The target was a YopT-type cysteine protease domain-containing protein from Bradyrhizobium.

Target sequence, possibly a single domain: MNEVTDNESIYLVSLRFAAGGAHIIATSTSNGMTTLFDPNYGEFTVRSDQTGELFKSLADRYGNPNRHEISTVVTQRMT

Starting nanobody (VHH), numbered sequentially along the chain: QVQLQESGGGLVQPGGSLRLSCAASGFTYKVYASYWVRQAPEKGLEWVSVIFDEGDVAYYADSVKGRFTVSRDNAKNTLYLQMNSLKPEDAAQYYCAKYVEDDDGGFFNVRGQGTQVTVSS

Structure prediction before any mutation:
Amino acid sequence: MNEVTDNESIYLVSLRFAAGGAHIIATSTSNGMTTLFDPNYGEFTVRSDQTGELFKSLADRYGNPNRHEISTVVTQRMT
Amino acid sequence: QVQLQESGGGLVQPGGSLRLSCAASGFTYKVYASYWVRQAPEKGLEWVSVIFDEGDVAYYADSVKGRFTVSRDNAKNTLYLQMNSLKPEDAAQYYCAKYVEDDDGGFFNVRGQGTQVTVSS
């Protein structure tokens, strides 16, 4: 989580579900702002210190009502 | 063994267009995303675009939005980057990459050797 807010960073983030399967999103951080790209829910930009709240909101959407509880988060820097 | 081969680079004048191709061969892993990065001399890698295999949804770096379009042709197993309105700052070695999951559940990137784009009058 914290590494995706590193300044001038671009990550692919794997959300692995407890029931199996994975969903991939991307993050971009520059100038204290973090943008999250989710192919299902779109693009969101927040201040980097609010990225944890954004991620929690996204995780809640996948868990409720779809029951896709996230068990593991794997990050991979694109650059 | 999975391999990526970029092509379509070359010399173009400012304002010109190029289309880059990235042909994939030997893939046996699940692909989640395909993306382009670029590297200018004495600079780090810069992200350009990503396209997610789910839904074919694409996102772009701000510096290329409106000028570049990423797309896929699954029948040819080929990723494309259409580059319009090229600027001198777009000159770089362009690499395609894919984010994949192996049989053991590991995630990793596969990247090609790149193709050179030069923008000069």

Nothing here was measured experimentally; structures and binding effects alike were predicted by computation.

## Mutant 1: Gly106 to Asp

Changing Gly106 to Asp in the binder's CDR3 left predicted affinity about the same. Neither residue made a lasting contact with the target, so the added carboxylate apparently had nothing to pair with. The starting design remained the incumbent.

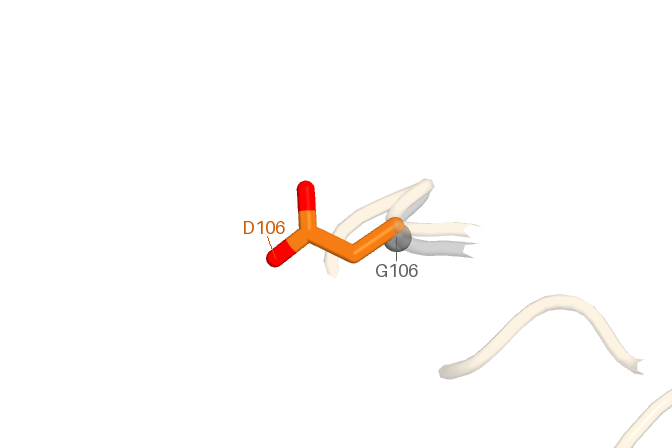
Gly106 to Asp, with no target residue near enough to draw; close-ups show the old side chain in gray, the new one in orange and any target residues in blue. The close-ups each come from a single predicted structure, whose polar contacts are dashed; the text follows the consensus of the predictions, so the two can differ.

## Mutant 2: Gly105 to Gln

Predicted affinity held roughly steady with Gly105 to Gln, also in CDR3. The glycine backbone had hydrogen-bonded to target Arg16, whereas glutamine found no consistent partner. The bond from binder Glu54 to target His23 also disappeared, suggesting that neither bond contributed much. The change was not kept.

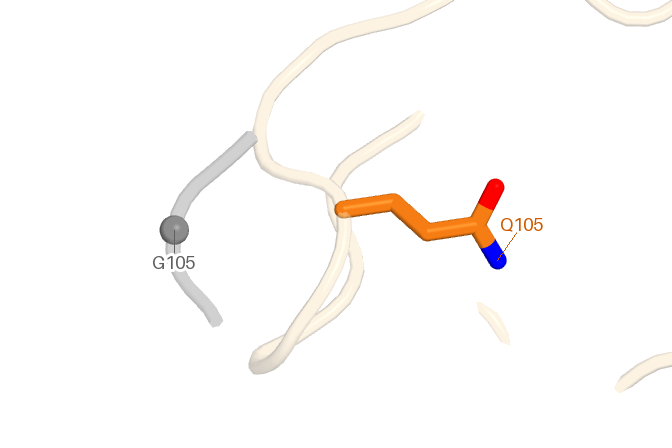
Gly105 to Gln, with the old binder overlaid on the new pose and no target residue near enough to draw.

## Mutant 3: Phe52 to His

With Phe52 to His in CDR2, predicted affinity fell sharply. Phenylalanine had rested against target Ile24, Ile25 and Pro39, and the mutant could not be placed reliably on the target. A smaller, more polar ring probably suited this hydrophobic patch poorly. Phe52 stayed.

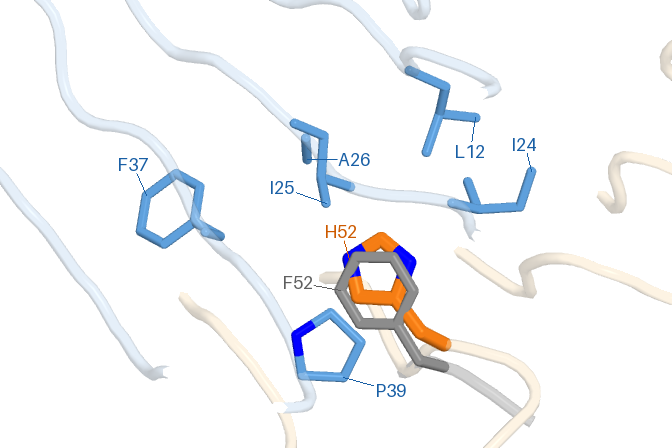
Phe52 to His, overlaid on the earlier pose beside target Leu12, Ile24, Ile25, Ala26, Phe37 and Pro39.

## Mutant 4: Gly105 to Ser

Gly105 to Ser in CDR3 made little difference to predicted affinity. Like glutamine, serine gave up the backbone hydrogen bond to target Arg16 and formed nothing stable in its place. That bond again looked dispensable, and the incumbent stood.

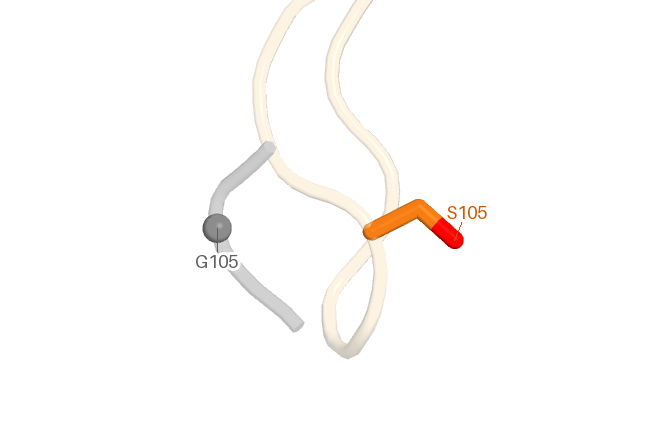
Gly105 to Ser, with the old binder overlaid on the new pose and no target residue within drawing range.

## Mutant 5: Phe107 to Trp

The CDR3 change Phe107 to Trp left predicted affinity essentially level. Tryptophan kept phenylalanine's contacts with target Ser14, Arg16, Ala22 and Val74, and also reached Ile24. The site seemed to accommodate either aromatic side chain without rewarding extra size, and Phe107 was retained.

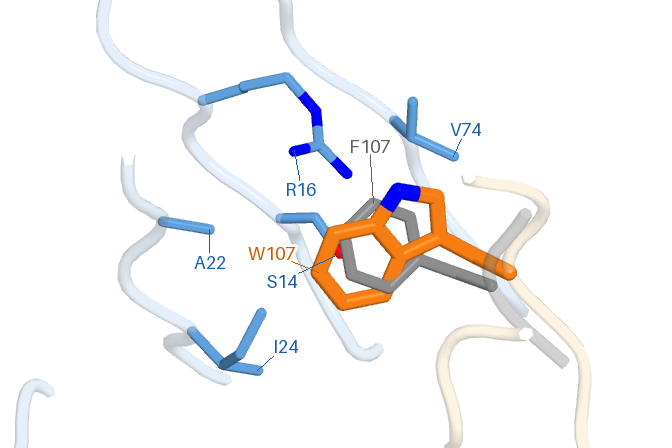
Phe107 to Trp, with target Ser14, Arg16, Ala22, Ile24 and Val74.

## Mutant 6: Gly55 to Asn

Predicted affinity rose on changing Gly55 to Asn in CDR2. Glycine had made no persistent contact, but asparagine hydrogen-bonded to the backbone of Pro39 in a target loop. An amide can donate a hydrogen bond to a backbone carbonyl, and this one may have secured the edge of the patch covered by binder Phe52.

The gain came even though binder Tyr32 lost contact with target Ala22 and binder Glu54 lost its bond to target His23. This mutant became the incumbent.

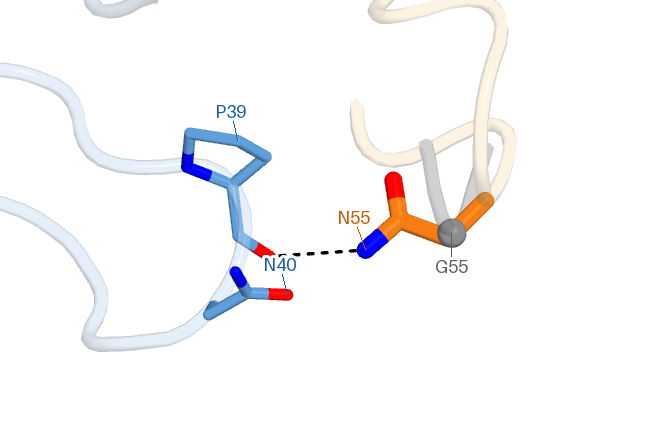
Gly55 to Asn, with target Pro39 and Asn40.

## Mutant 7: Tyr32 to Leu

In CDR1, Tyr32 to Leu produced no clear shift in predicted affinity. Leucine lay against target Ile24 as tyrosine had, which suggested that this nonpolar contact required neither the ring nor its hydroxyl. The incumbent was unchanged.

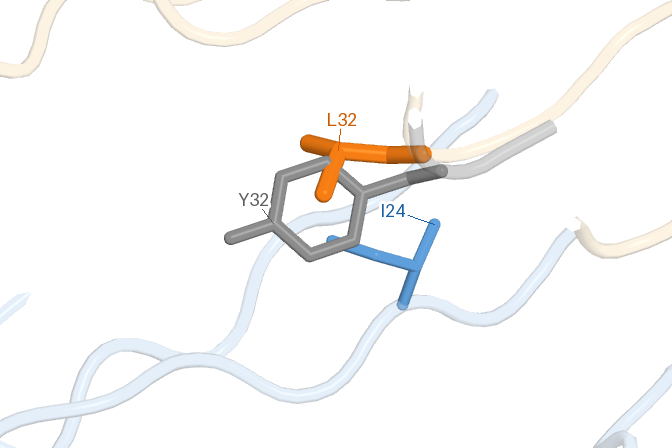
Tyr32 to Leu, beside target Ile24.

## Mutant 8: Tyr59 to Ala

Predicted affinity fell with Tyr59 to Ala in CDR2. Tyrosine had covered target Phe37, Asp38 and Gly42 and hydrogen-bonded to the Asp38 backbone, while alanine reached only Phe37. The lost surface and bond probably explained the fall. Binder Tyr32 and Glu54 regained their respective contacts with target Ala22 and His23 without making up the difference, and Tyr59 stayed.

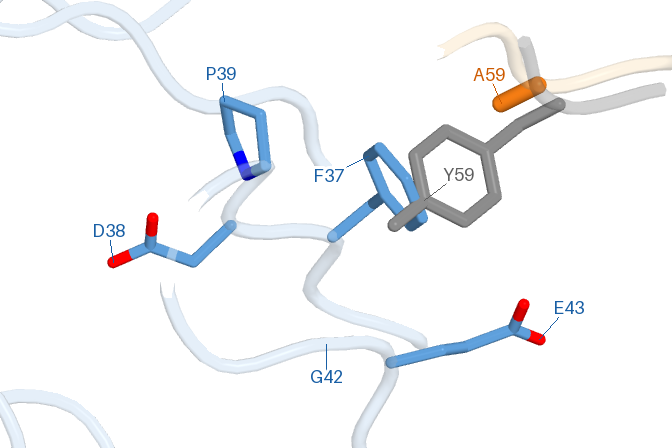
Tyr59 to Ala, with target Phe37, Asp38, Pro39, Gly42 and Glu43.

## Mutant 9: Tyr32 to Arg

Tyr32 to Arg in CDR1 brought a fall in predicted affinity. Arginine met target Asn40 instead of Ile24, and the nanobody adopted a different pose. A long, charged side chain may have been hard to accommodate beside the nonpolar isoleucine. The change was dropped.

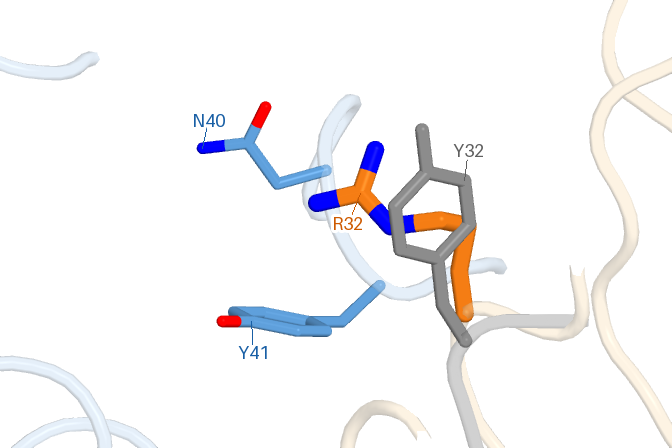
Tyr32 to Arg, with the old binder overlaid on the new pose near target Asn40 and Tyr41.

## Mutant 10: Phe52 to Arg

A steep fall in predicted affinity followed Phe52 to Arg in CDR2. No dependable pose emerged, so arginine's contacts could not be read. Phenylalanine had covered target Ile24, Ile25 and Pro39, whose hydrocarbon side chains would presumably offer little compensation for burying a charge. The incumbent stood.

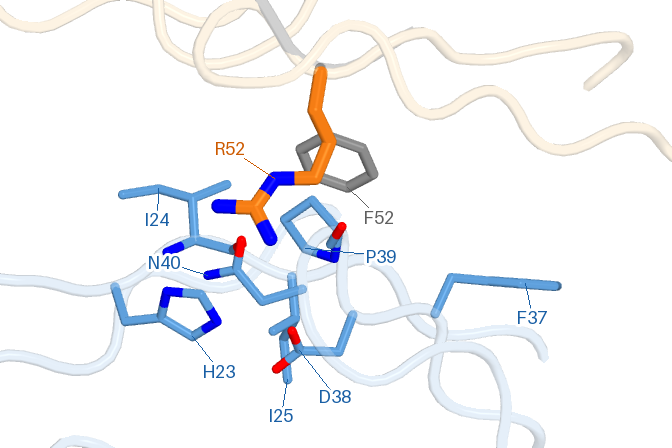
Phe52 to Arg, overlaid on the earlier pose among target residues including Ile24, Ile25, Phe37 and Pro39.

## Mutant 11: Tyr99 to Trp

With Tyr99 to Trp in CDR3, predicted affinity rose. Tyrosine had touched target Leu12, Ile24 and Gln76 and hydrogen-bonded to Ser14. Tryptophan lacked that bond but lay against all of those residues and extended to target Val13 and Val74.

Broader coverage of these largely nonpolar strand residues apparently outweighed losing both the Ser14 bond and one from binder Asn109 to the backbone of target Arg77. Trp99 joined Asn55 in the new incumbent.

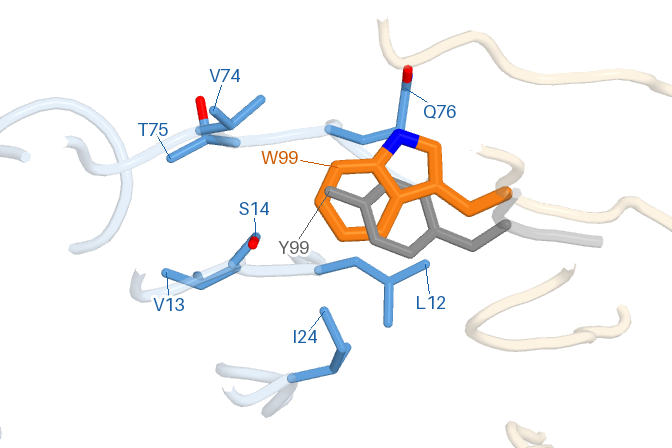
Tyr99 to Trp, with target Leu12, Val13, Ser14, Ile24, Val74, Thr75 and Gln76.

## Mutant 12: Phe52 to Ile

Predicted affinity fell a long way with Phe52 to Ile in CDR2. Where phenylalanine had settled against target Ile24, Ile25 and Pro39, isoleucine gave no trustworthy placement. Hydrophobicity alone seemed insufficient, perhaps because a short, branched side chain could not substitute for a flat ring. The mutant was set aside.

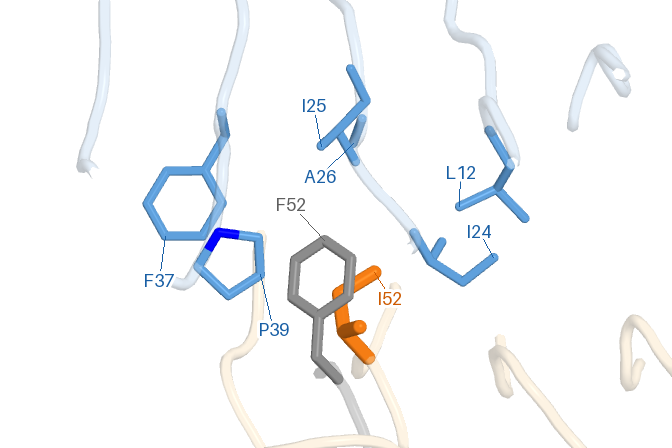
Phe52 to Ile, with target Leu12, Ile24, Ile25, Ala26, Phe37 and Pro39.

## Mutant 13: Tyr35 to Thr

On changing Tyr35 to Thr in CDR1, predicted affinity fell heavily. Tyrosine had pressed against target Leu12 and Met78, but threonine only grazed Met78 and the pose shifted. Binder Ala33, Leu45 and Trp47 lost their respective contacts with target Leu12, Thr79 and Met78.

In the shifted pose, binder Phe52 reached target Phe37 and binder Tyr59 reached target Glu43, but binder Asp62 also approached Glu43, bringing negative charges together. The bulky tyrosine probably helped seat the neighboring binder surface, and it was retained.

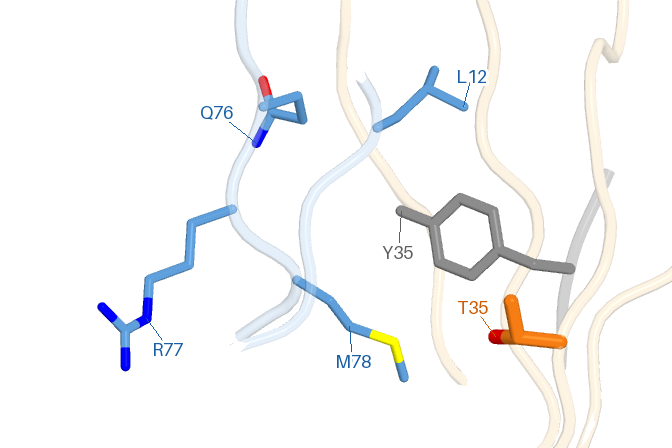
Tyr35 to Thr, with target Leu12, Gln76, Arg77 and Met78.

## Mutant 14: Tyr32 to Ala

Tyr32 to Ala in CDR1 gave a rise in predicted affinity. Alanine still touched target Ile24, while binder Phe107 gained contact with that same residue and lost contact with target Arg16. Removing bulk may have let CDR3 settle onto more hydrophobic surface, an opening the larger leucine might not have offered. Ala32 was carried forward with Asn55 and Trp99.

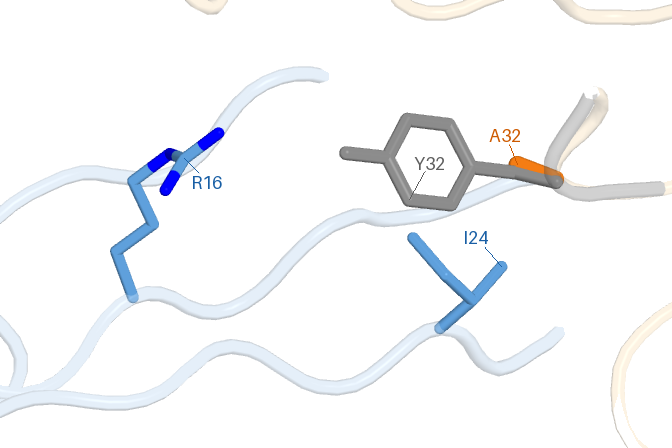
Tyr32 to Ala, with target Arg16 and Ile24.

## Mutant 15: Trp99 to Tyr

Reverting Trp99 to Tyr in CDR3 made predicted affinity fall sharply. Tyrosine kept target Leu12, Ile24 and Gln76 but gave up Val13, Ser14 and Val74, and its earlier hydrogen bond to Ser14 did not return. Binder Ala33 also parted from target Leu12, and binder Phe107 from target Val74.

Binder Asn109 recovered its bond to the backbone of target Arg77, which was evidently little compensation. The fall was larger than the earlier rise, possibly because the big ring mattered more alongside Ala32. Trp99 stayed.

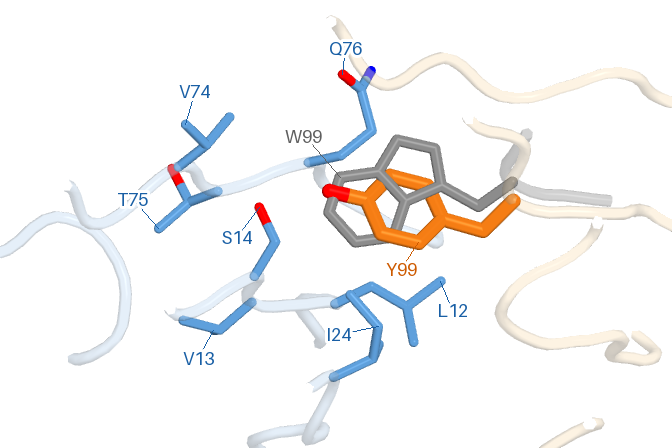
Trp99 to Tyr, with target Leu12, Val13, Ser14, Ile24, Val74, Thr75 and Gln76.

## Mutant 16: Trp99 to Leu

With Trp99 to Leu in CDR3, predicted affinity fell far below the incumbent's. Like tyrosine, leucine reached only target Leu12, Ile24 and Gln76. Binder Phe107 gained a backbone hydrogen bond to target Gln76 but left Val74, and binder Asn109 no longer leaned on Gln76. The result again pointed to the breadth of the indole ring, and the change was discarded.

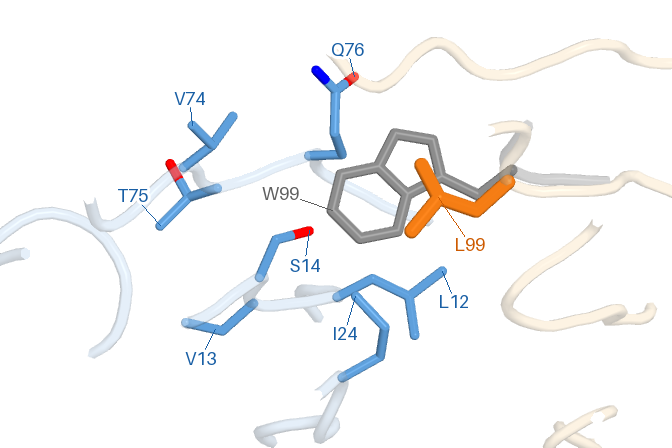
Trp99 to Leu, with target Leu12, Val13, Ser14, Ile24, Val74, Thr75 and Gln76.

## Mutant 17: Phe52 to Leu

Phe52 to Leu in CDR2 led to a large fall in predicted affinity. In the incumbent, the ring lay across target Ile24, Ile25, Ala26 and Pro39, whereas the mutant had no convincing bound arrangement. Together with histidine, arginine and isoleucine, leucine suggested that this patch needed a side chain both nonpolar and aromatic. Phe52 was kept.

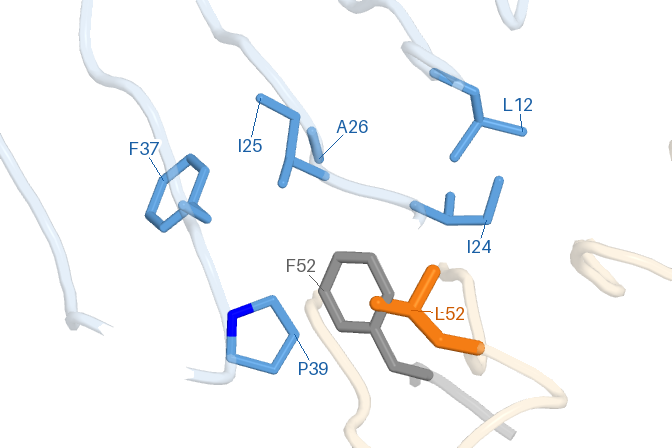
Phe52 to Leu, with target Leu12, Ile24, Ile25, Ala26, Phe37 and Pro39.

## The resulting design

The best design combined Tyr32 to Ala, Gly55 to Asn and Tyr99 to Trp. Its predicted affinity was far above that of the starting nanobody, and its interface was modelled with moderate confidence.

Final sequence: QVQLQESGGGLVQPGGSLRLSCAASGFTYKVAASYWVRQAPEKGLEWVSVIFDENDVAYYADSVKGRFTVSRDNAKNTLYLQMNSLKPEDAAQYYCAKWVEDDDGGFFNVRGQGTQVTVSS

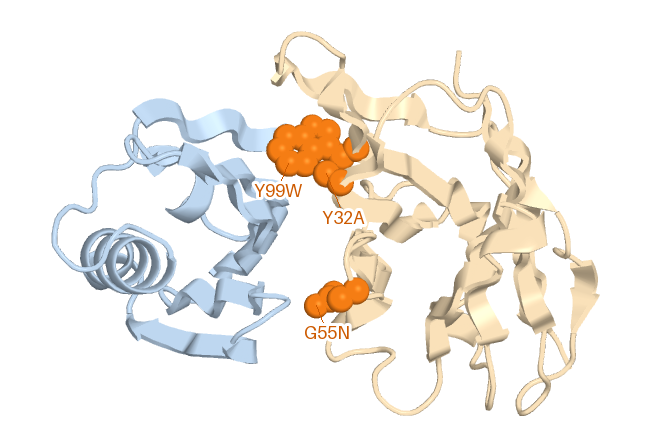
The whole final complex, with the target in pale blue, the binder in pale orange and side chains that differ from the start as orange spheres.

## What the predictions favored

The predictions favored a binder that laid aromatic side chains across the target's hydrophobic strand residues. Binder position 52 preferred phenylalanine against target Ile24, Ile25, Ala26 and Pro39, although tyrosine and tryptophan went untested there. Position 99 did best with tryptophan, spanning target Leu12 to Ser14, Ile24, Val74 and Gln76. Tyrosine was favored at position 35, against target Leu12 and Met78, and at position 59, against target Phe37 and the Asp38 backbone, though each was compared with only one smaller residue.

Around this core, the predictions favored a small nonpolar residue at binder position 32 and an asparagine at 55 bonding to the backbone of target Pro39. Position 107 accepted phenylalanine or tryptophan, and the changes tried at 105 and 106 mattered little. The framework contacts of binder Leu45 and Trp47 and the salt bridge from binder Glu101 to target Arg16 were present in the final model, but those residues were never varied.

The changes to avoid, by these predictions, were polar, charged or aliphatic replacements for binder Phe52, smaller side chains at 35, 59 or 99, and arginine at 32.